# Mutational series of a minibinder against a DsrE family protein

The binder covered a surface of a DsrE family protein from Candidatus Lokiarchaeota where a largely hydrophobic helix face, charged at one end, lies beside the C-terminal strand. All structures and binding outcomes described here were predicted by computation, and none was measured experimentally.

Target sequence: MIDSVIIVCDNSPIGKNSAAEAVRLGSGFIALGEIIDCEIIFRGDAVLLFSKHIDPTKVKMDPLDEVVEMADLSDLPISLIDKDLEDLGLMKEDLVDYENLGIISHAEMIKKIEAASTCFRI

Starting binder sequence: PTRREIIEELIARMERVIRELRKILAQGKESVYMSNRSIRAFVGFLEENVKLYKDVLEGKAEITDTQLGDIDDFLSFVMKIILSIKEEFAQ

In silico complex, binder last:
Amino acid sequence: MIDSVIIVCDNSPIGKNSAAEAVRLGSGFIALGEIIDCEIIFRGDAVLLFSKHIDPTKVKMDPLDEVVEMADLSDLPISLIDKDLEDLGLMKEDLVDYENLGIISHAEMIKKIEAASTCFRI
Amino acid sequence: PTRREIIEELIARMERVIRELRKILAQGKESVYMSNRSIRAFVGFLEENVKLYKDVLEGKAEITDTQLGDIDDFLSFVMKIILSIKEEFAQ
């Protein structure tokens, strides 16, 4: 029985569309599962997608507006790993405005993964 | 295709995904994409959805046209994950 799903996205947004695919997967669980909690955790270079200072037209990045729009339609929680943001020099004020966007530690991510019914890494 | 035919095809696709995931579990290896614990839970989720869609065909439950469209895309993406696990195990 699945009542909670964690999706971990640690692929770089450059040259791949895996962040949009992660959000599509999470939205699919929300749409298909009747009472399923789903959260997407971005780590590593994938946190870069959520910087409002990066011009996606200068790099091969997933379209940020599309990713955030899909997540917002499903009220999908998104979390970014604090250390990975620090490693890239990103602070909370550098991030896009999304109501369900949070910052968590690696330890918190591990706890969430351990508590979840299933976890996908993509 | 009729709504009934669409639902029948989705059931068949979910059943195929379940069989592929069970084959992955039988290999006894852990994937970086999904742990075996996660695969077993996901199989359970798919089995619940197969039952739901069969109940819809029998008039015992309802789903929306939006749900039908969403599951089509979802299953296509799940097959990509399965292919990635198979490639991982082939190395």
């Amino acid at each position: 029985m699945i009542d909670s799903v964690i999706i971990v996205c640690d692929n770089s947004p450059i040259g791949k569309n895996s962040a949009a695919e992660a959000v599509r997967l999470g939205s699919g669980f929300i749409a298909l599962g009747e009472i399923i909690d789903c959260e997407i955790i971005f780590r590593g270079d994938a946190v870069l997608l959520f910087s409002k200072h990066i011009d996606p037209t200068k790099v091969k990045m997933d379209p940020l507006d599309e990713v955030v729009e899909m997540a917002d339609l499903s009220d999908l929680p998104i979390s970014l790993i604090d250390k990975d943001l620090e490693d890239l020099g990103l602070m909370k004020e550098d991030l896009v405005d999304y109501e369900n966007l949070g910052i968590i530690s690696h330890a918190e991510m591990i706890k969430k993964i351990e508590a979840a019914s299933t976890c996908f890494r993509i | 295709p009729t709504r009934r035919e669409i639902i029948e095809e989705l059931i068949a696709r979910m059943e195929r995904v379940i069989r592929e995931l069970r084959k992955i579990l039988a290999q006894g290896k852990e994937s970086v994409y999904m742990s075996n614990r996660s695969i077993r839970a996901f199989v359970g989720f798919l089995e619940e959805n197969v039952k739901l869609y069969k109940d819809v065909l029998e008039g015992k439950a309802e789903i929306t046209d939006t749900q039908l469209g969403d599951i089509d895309d979802f299953l296509s993406f799940v097959m990509k994950i399965i292919l990635s696990i198979k490639e991982e195990f082939a190395q």

In the 91-residue starting design, helix 2 and the preceding loop met target strand residues T118 to R121, while helix 3 followed the target helix from E21 to L32. Each step mutated the working design, meaning the best binder up to that point.

## Step 1: F45S/D70F

Binder F45, in helix 2, rested against target I2, F29 and I36, and D70, in helix 3, against target A31. The calculation disfavored the pair. No reliable pose emerged; the loss of a hydrophobic side chain at 45 may have contributed, but neither mutation was tested alone.

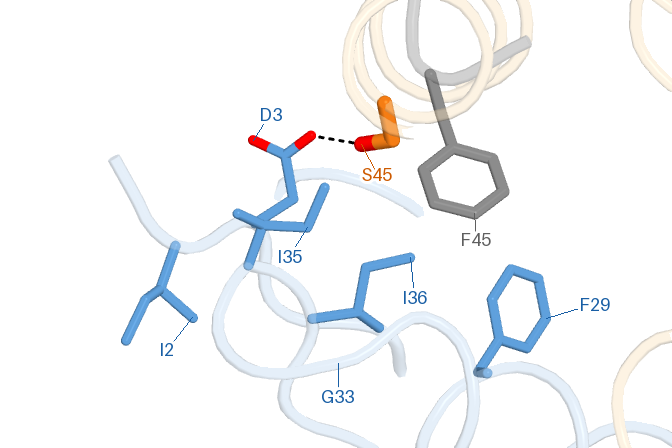
F45S near target I2, F29 and I36, with the old side chain gray, the new one orange and target residues blue. Here and below, any dashes link polar atoms that lie close in one sampled model; only those that persist from model to model count as bonds in the text.

## Step 2: D70T

Threonine replaced the binder aspartate beside target A31. The mutation was favored and entered the working design. T70 lay against target G28 and L32, although binder F42 lost target I2. An uncharged residue probably suited this nonpolar patch better than a carboxylate, which is costly to remove from water.

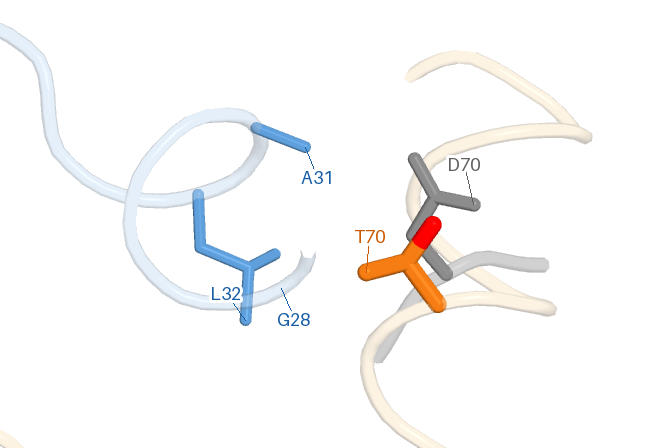
D70T with target G28, A31 and L32.

## Step 3: A41Q

Binder A41, in helix 2, only grazed target M1, I2, S117 and T118. Glutamine was disfavored by the calculation. It contacted S117, but the backbone hydrogen bond from binder S38 to target T118 disappeared, suggesting a disturbed fit along the strand.

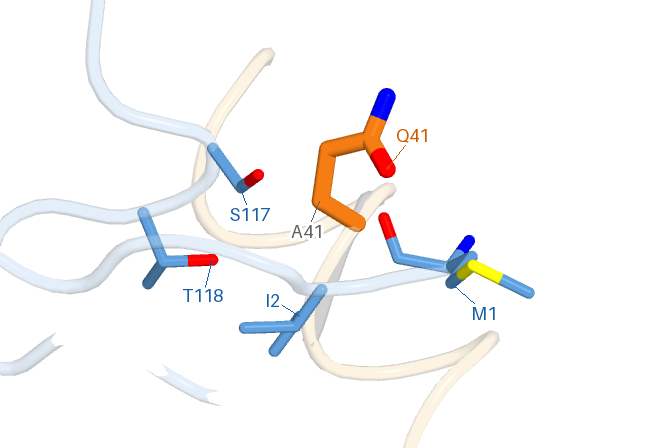
A41Q among target M1, I2, S117 and T118.

## Step 4: E48A

In the working design, E48 of helix 2 made only marginal contact with target M1. The calculation strongly disfavored alanine. The binder could no longer be placed with confidence, an effect that so slight a contact did not explain.

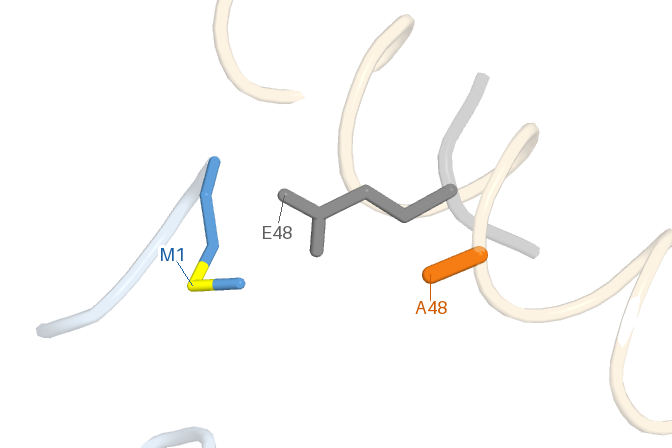
E48A beside target M1.

## Step 5: F74I

Binder F74, in helix 3, sat against target L25, F29 and L32. Isoleucine was favored and carried forward. It retained F29 and L32, and binder R37 and E48 gained hydrogen bonds to the backbones of target I113 and M1, respectively. Binder F45 lost target F29 and I36, and binder I71 lost L32. A smaller hydrophobic residue may have let the binder settle differently.

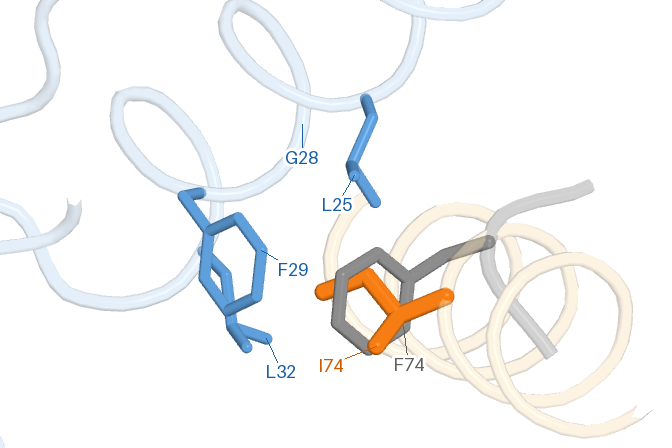
F74I facing target L25, G28, F29 and L32.

## Step 6: Q67V

Binder Q67, in helix 3, brushed target L32. The calculation disfavored valine. Contact with L32 stayed faint, and binder E48 lost its hydrogen bond to target M1. A short, β-branched, nonpolar residue may have fitted this peripheral helical site poorly.

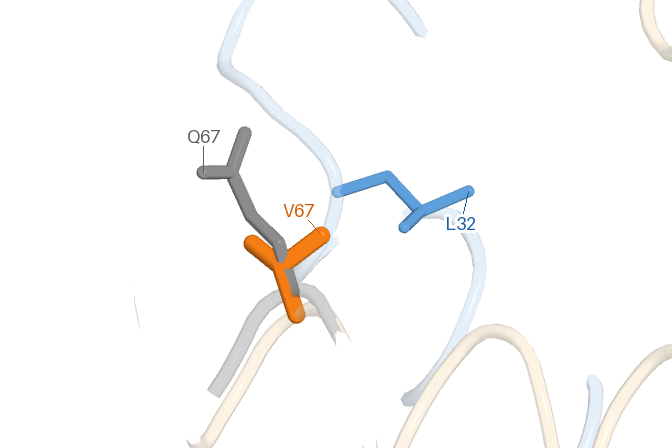
Q67V next to target L32.

## Step 7: V32A/R37L

Binder loop residue V32 scarcely reached target R121, whereas R37, in helix 2, hydrogen-bonded to the backbone of target I113 and A116. Together the mutations were strongly disfavored. A32 stayed at the fringe of R121, and L37 merely skimmed target S117. The missing arginine hydrogen bonds were a likely contributor.

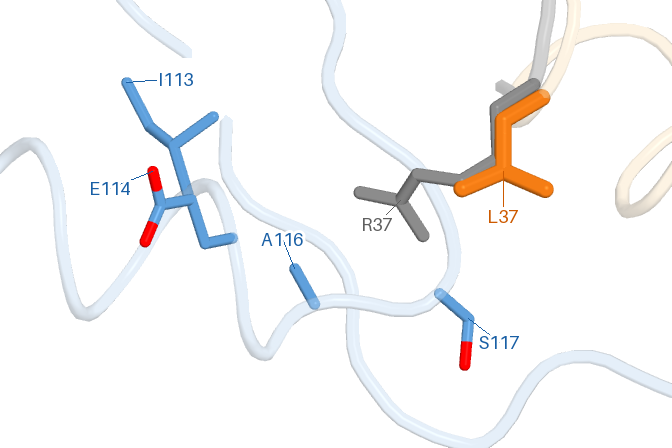
R37L with target I113, E114, A116 and S117.

## Step 8: Q67K

Lysine replaced the binder glutamine that lightly touched target L32. The calculation showed no clear preference, and Q67 was retained. K67 formed a hydrogen bond to the L32 backbone and a salt bridge with target E34, gains perhaps offset by the cost of ordering and desolvating a flexible side chain.

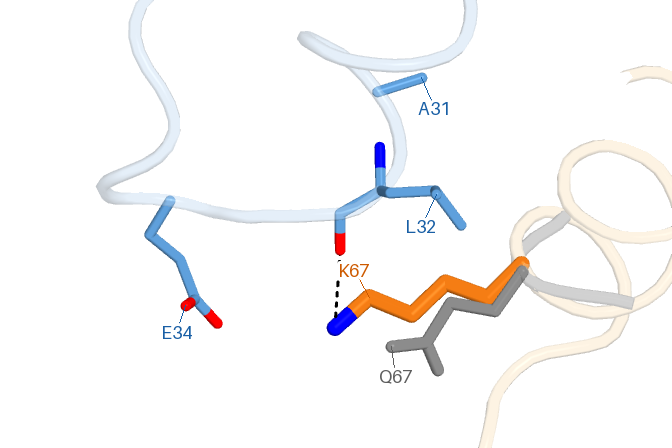
Q67K near target A31, L32 and E34.

## Step 9: I74N

Binder I74 made hydrophobic contact with target F29 and L32. Asparagine was disfavored. It lay against target L25 and G28 instead, and the bond from binder E48 to target M1 was lost. The two side chains are similar in size, so polarity in a hydrophobic site was the probable cause.

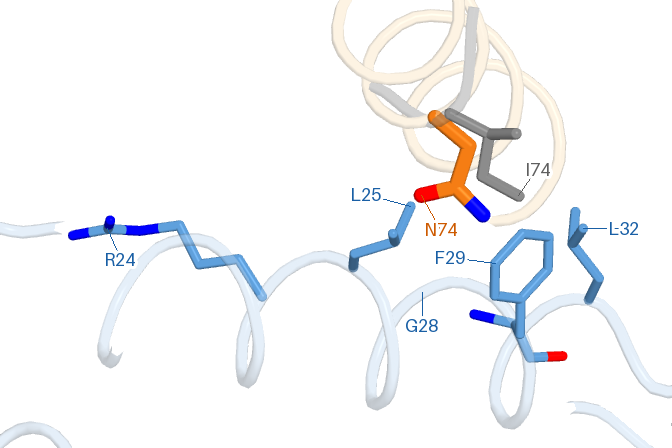
I74N among target L25, G28, F29 and L32.

## Step 10: R37L

Binder R37, which bonded to the backbone of target I113 and A116, was now replaced alone. The calculation disfavored the mutation. Leucine found no consistent partner on the target, and its side chain cannot donate hydrogen bonds, supporting the inference that arginine's bonds mattered.

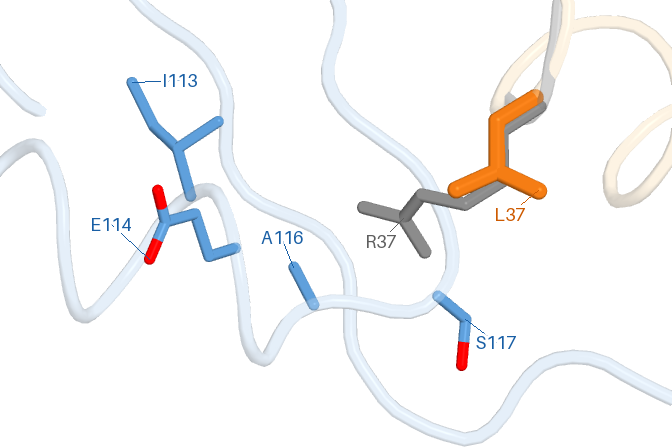
R37L beside target I113, E114, A116 and S117.

## Step 11: T70G

Binder T70 lay against target G28 and L32. Glycine was strongly favored and joined the working design. G70 itself hardly touched target G28, A31 and L32, but binder F45 regained target F29, binder T66 met A31, and binder Q67 hydrogen-bonded to the L32 backbone. Removing the side chain probably let the helices approach more closely, outweighing glycine's usual cost to helix stability.

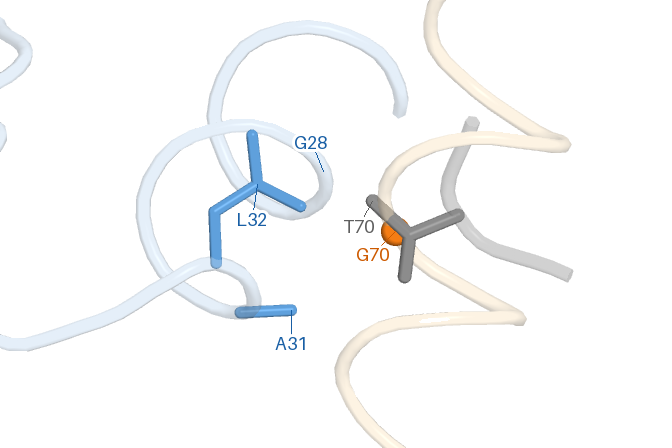
T70G opposite target G28, A31 and L32.

## Step 12: F77V/I81L

In binder helix 3, F77 contacted target E21, L25 and I122, while I81 only grazed target F120 and R121. The calculation favored the pair, and both were kept. V77 rested on target R24 and L25, and L81 took over I122. Target R24 gained a salt bridge with binder D73 and a hydrogen bond with binder S76, and binder F42 recovered target I2. Removing the ring may have made room for R24, though neither mutation could be credited separately.

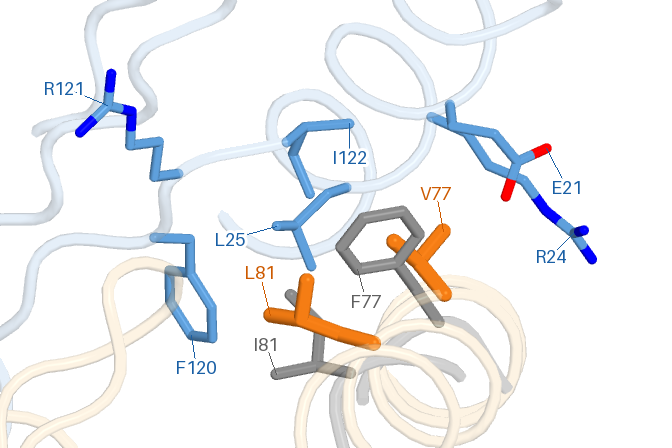
F77V/I81L with target E21, R24, L25, F120, R121 and I122.

## Step 13: D73N/L81I

Binder D73 formed a salt bridge with target R24, and L81 contacted target I122. The pair was neither favored nor disfavored, leaving the working design unchanged. N73 hydrogen-bonded to R24, I81 shifted to target F120, and binder K80 added packing against target E21. These contacts may have compensated for those lost.

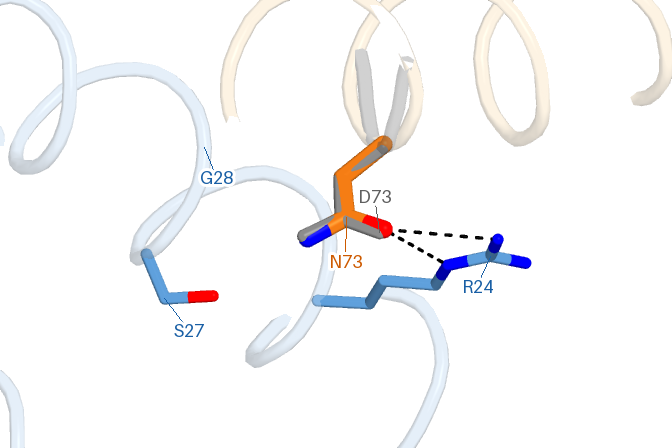
D73N near target R24, S27 and G28.

## Step 14: I74V

Binder I74 by now covered target L25, G28, F29 and L32. The calculation was essentially indifferent to valine, so isoleucine stayed. V74 gave up L32 but held the rest, apparently preserving enough hydrophobic contact.

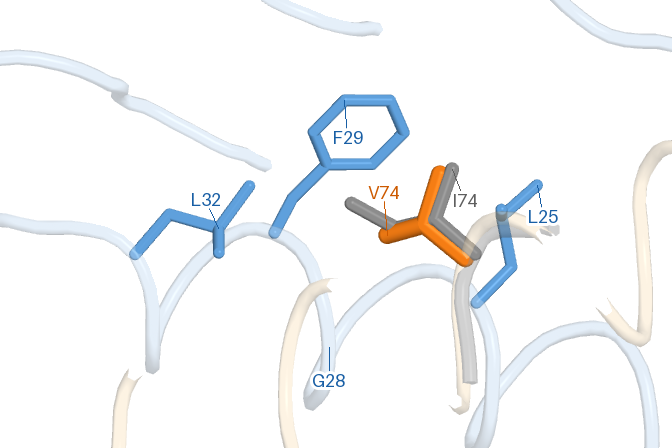
I74V against target L25, G28, F29 and L32.

## Step 15: A41W/K80D

Binder A41 lay at the edge of target I2, S117 and T118; K80 formed a salt bridge with target E21, close to the like-charged R24. The outcome was about even, and neither mutation was adopted. W41 spread over target D3, S117 and T118, while D80 placed negative charge near E21. Binder F45 gained target I36, but binder F42 and F45 lost I2, and L81 lost target I122. Gains and losses may have cancelled.

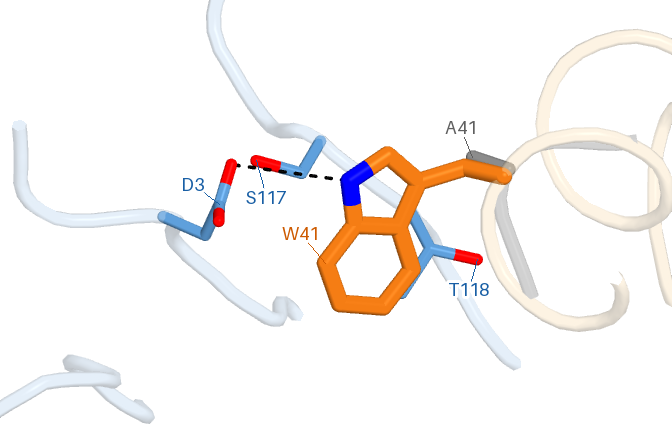
A41W with target D3, S117 and T118.

## Step 16: V17I

Binder V17, in helix 1, had no persistent contact with the target. Isoleucine made little difference to the calculation and was not kept. It likewise stayed off the interface, although binder S76 lost its hydrogen bond to target R24.

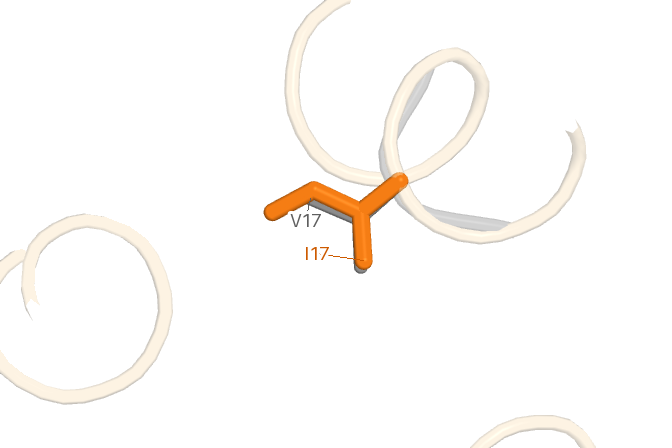
V17I, with no target residue near enough to be drawn.

## Step 17: K80R

Binder K80 paired with target E21 while lying near target R24. Arginine fared about the same, and lysine remained. R80 reproduced both the salt bridge and the proximity of positive charges, which plausibly left the balance unchanged.

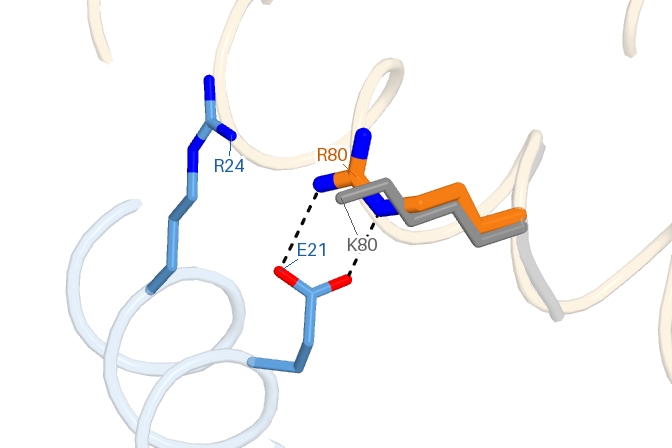
K80R near target E21 and R24.

## Step 18: Q67F/L81P

Binder Q67 lay against target L32 and hydrogen-bonded to its backbone, while L81 contacted target I122. The calculation strongly disfavored the combination. The binder adopted another pose, with F67 on target E21, R24 and L25 and P81 on target I35. Proline may have distorted helix 3, but its effect was not isolated.

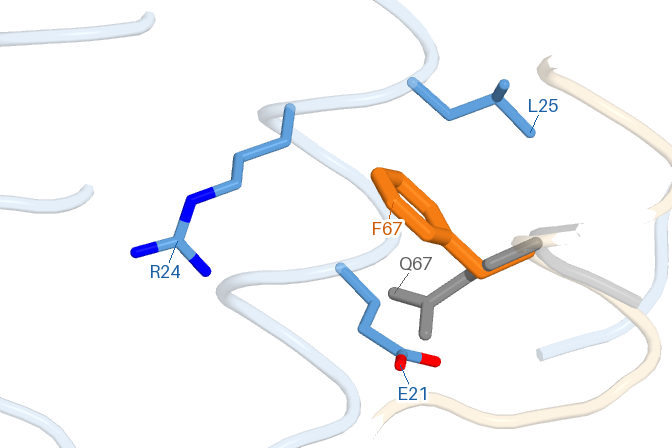
Q67F near target E21, R24 and L25, with the old binder laid onto the new pose.

## Step 19: Q67F

Binder Q67, the partner of target L32, was mutated with L81 left in place. Phenylalanine alone was strongly disfavored. The pose again changed, bringing F67 to target E21, R24 and L25, so proline was not required for a rearrangement. The ring, unable to replace glutamine's hydrogen bond, may have fitted the original site poorly.

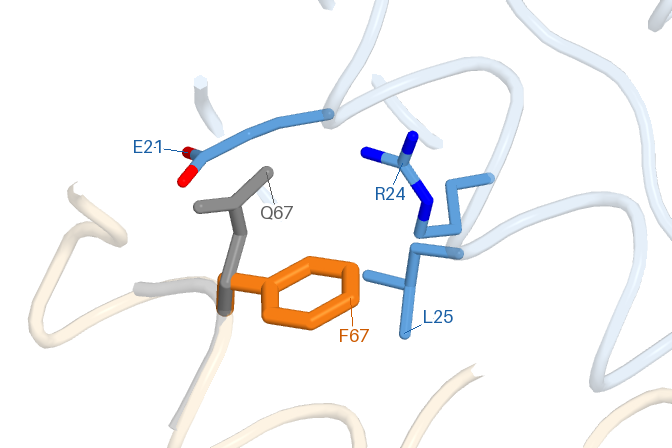
Q67F with target E21, R24 and L25, after superposing the old binder on the new pose.

## Final design: D70G/F74I/F77V/I81L

The best design was the one produced in step 12. The calculation strongly favored it over the start and predicted its interface with confidence.

Final binder sequence: PTRREIIEELIARMERVIRELRKILAQGKESVYMSNRSIRAFVGFLEENVKLYKDVLEGKAEITDTQLGGIDDILSVVMKLILSIKEEFAQ

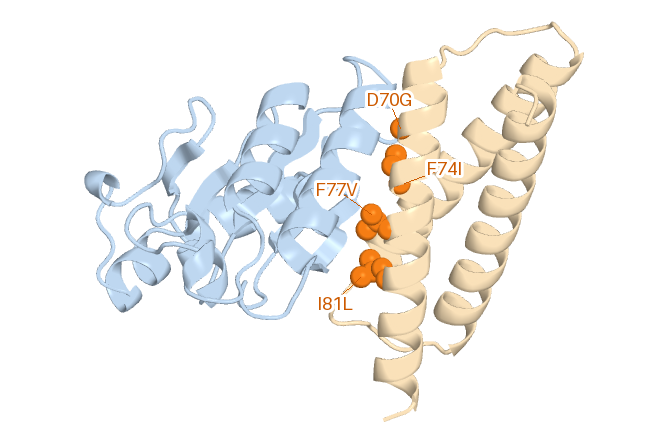
The final complex, with the target pale blue, the binder pale orange and side chains that differ from the start as orange spheres.

## What the predictions favored against this target

Along the target helix, the predictions favored compact binder residues: glycine at 70, opposite target G28 and A31, and isoleucine or valine at 74, over target L25 and F29. Binder V77 and L81 were favored as a pair, covering target L25 and I122. Binder M34, F42 and F45 supplied further hydrophobic contact, although none was tested individually.

Polar contacts with the target backbone, from binder Y33, R37, S38, E48 and Q67, surrounded this core. The predictions preferred arginine at 37, glutamate at 48 and a long polar residue, glutamine or lysine, at 67. Binder D73 and K80 complemented target R24 and E21, but these positions appeared more tolerant. The mutations to avoid, by prediction, were to leucine at 37, glutamine at 41, alanine at 48 and valine or especially phenylalanine at 67, along with added bulk at 70 and asparagine or a return to phenylalanine at 74.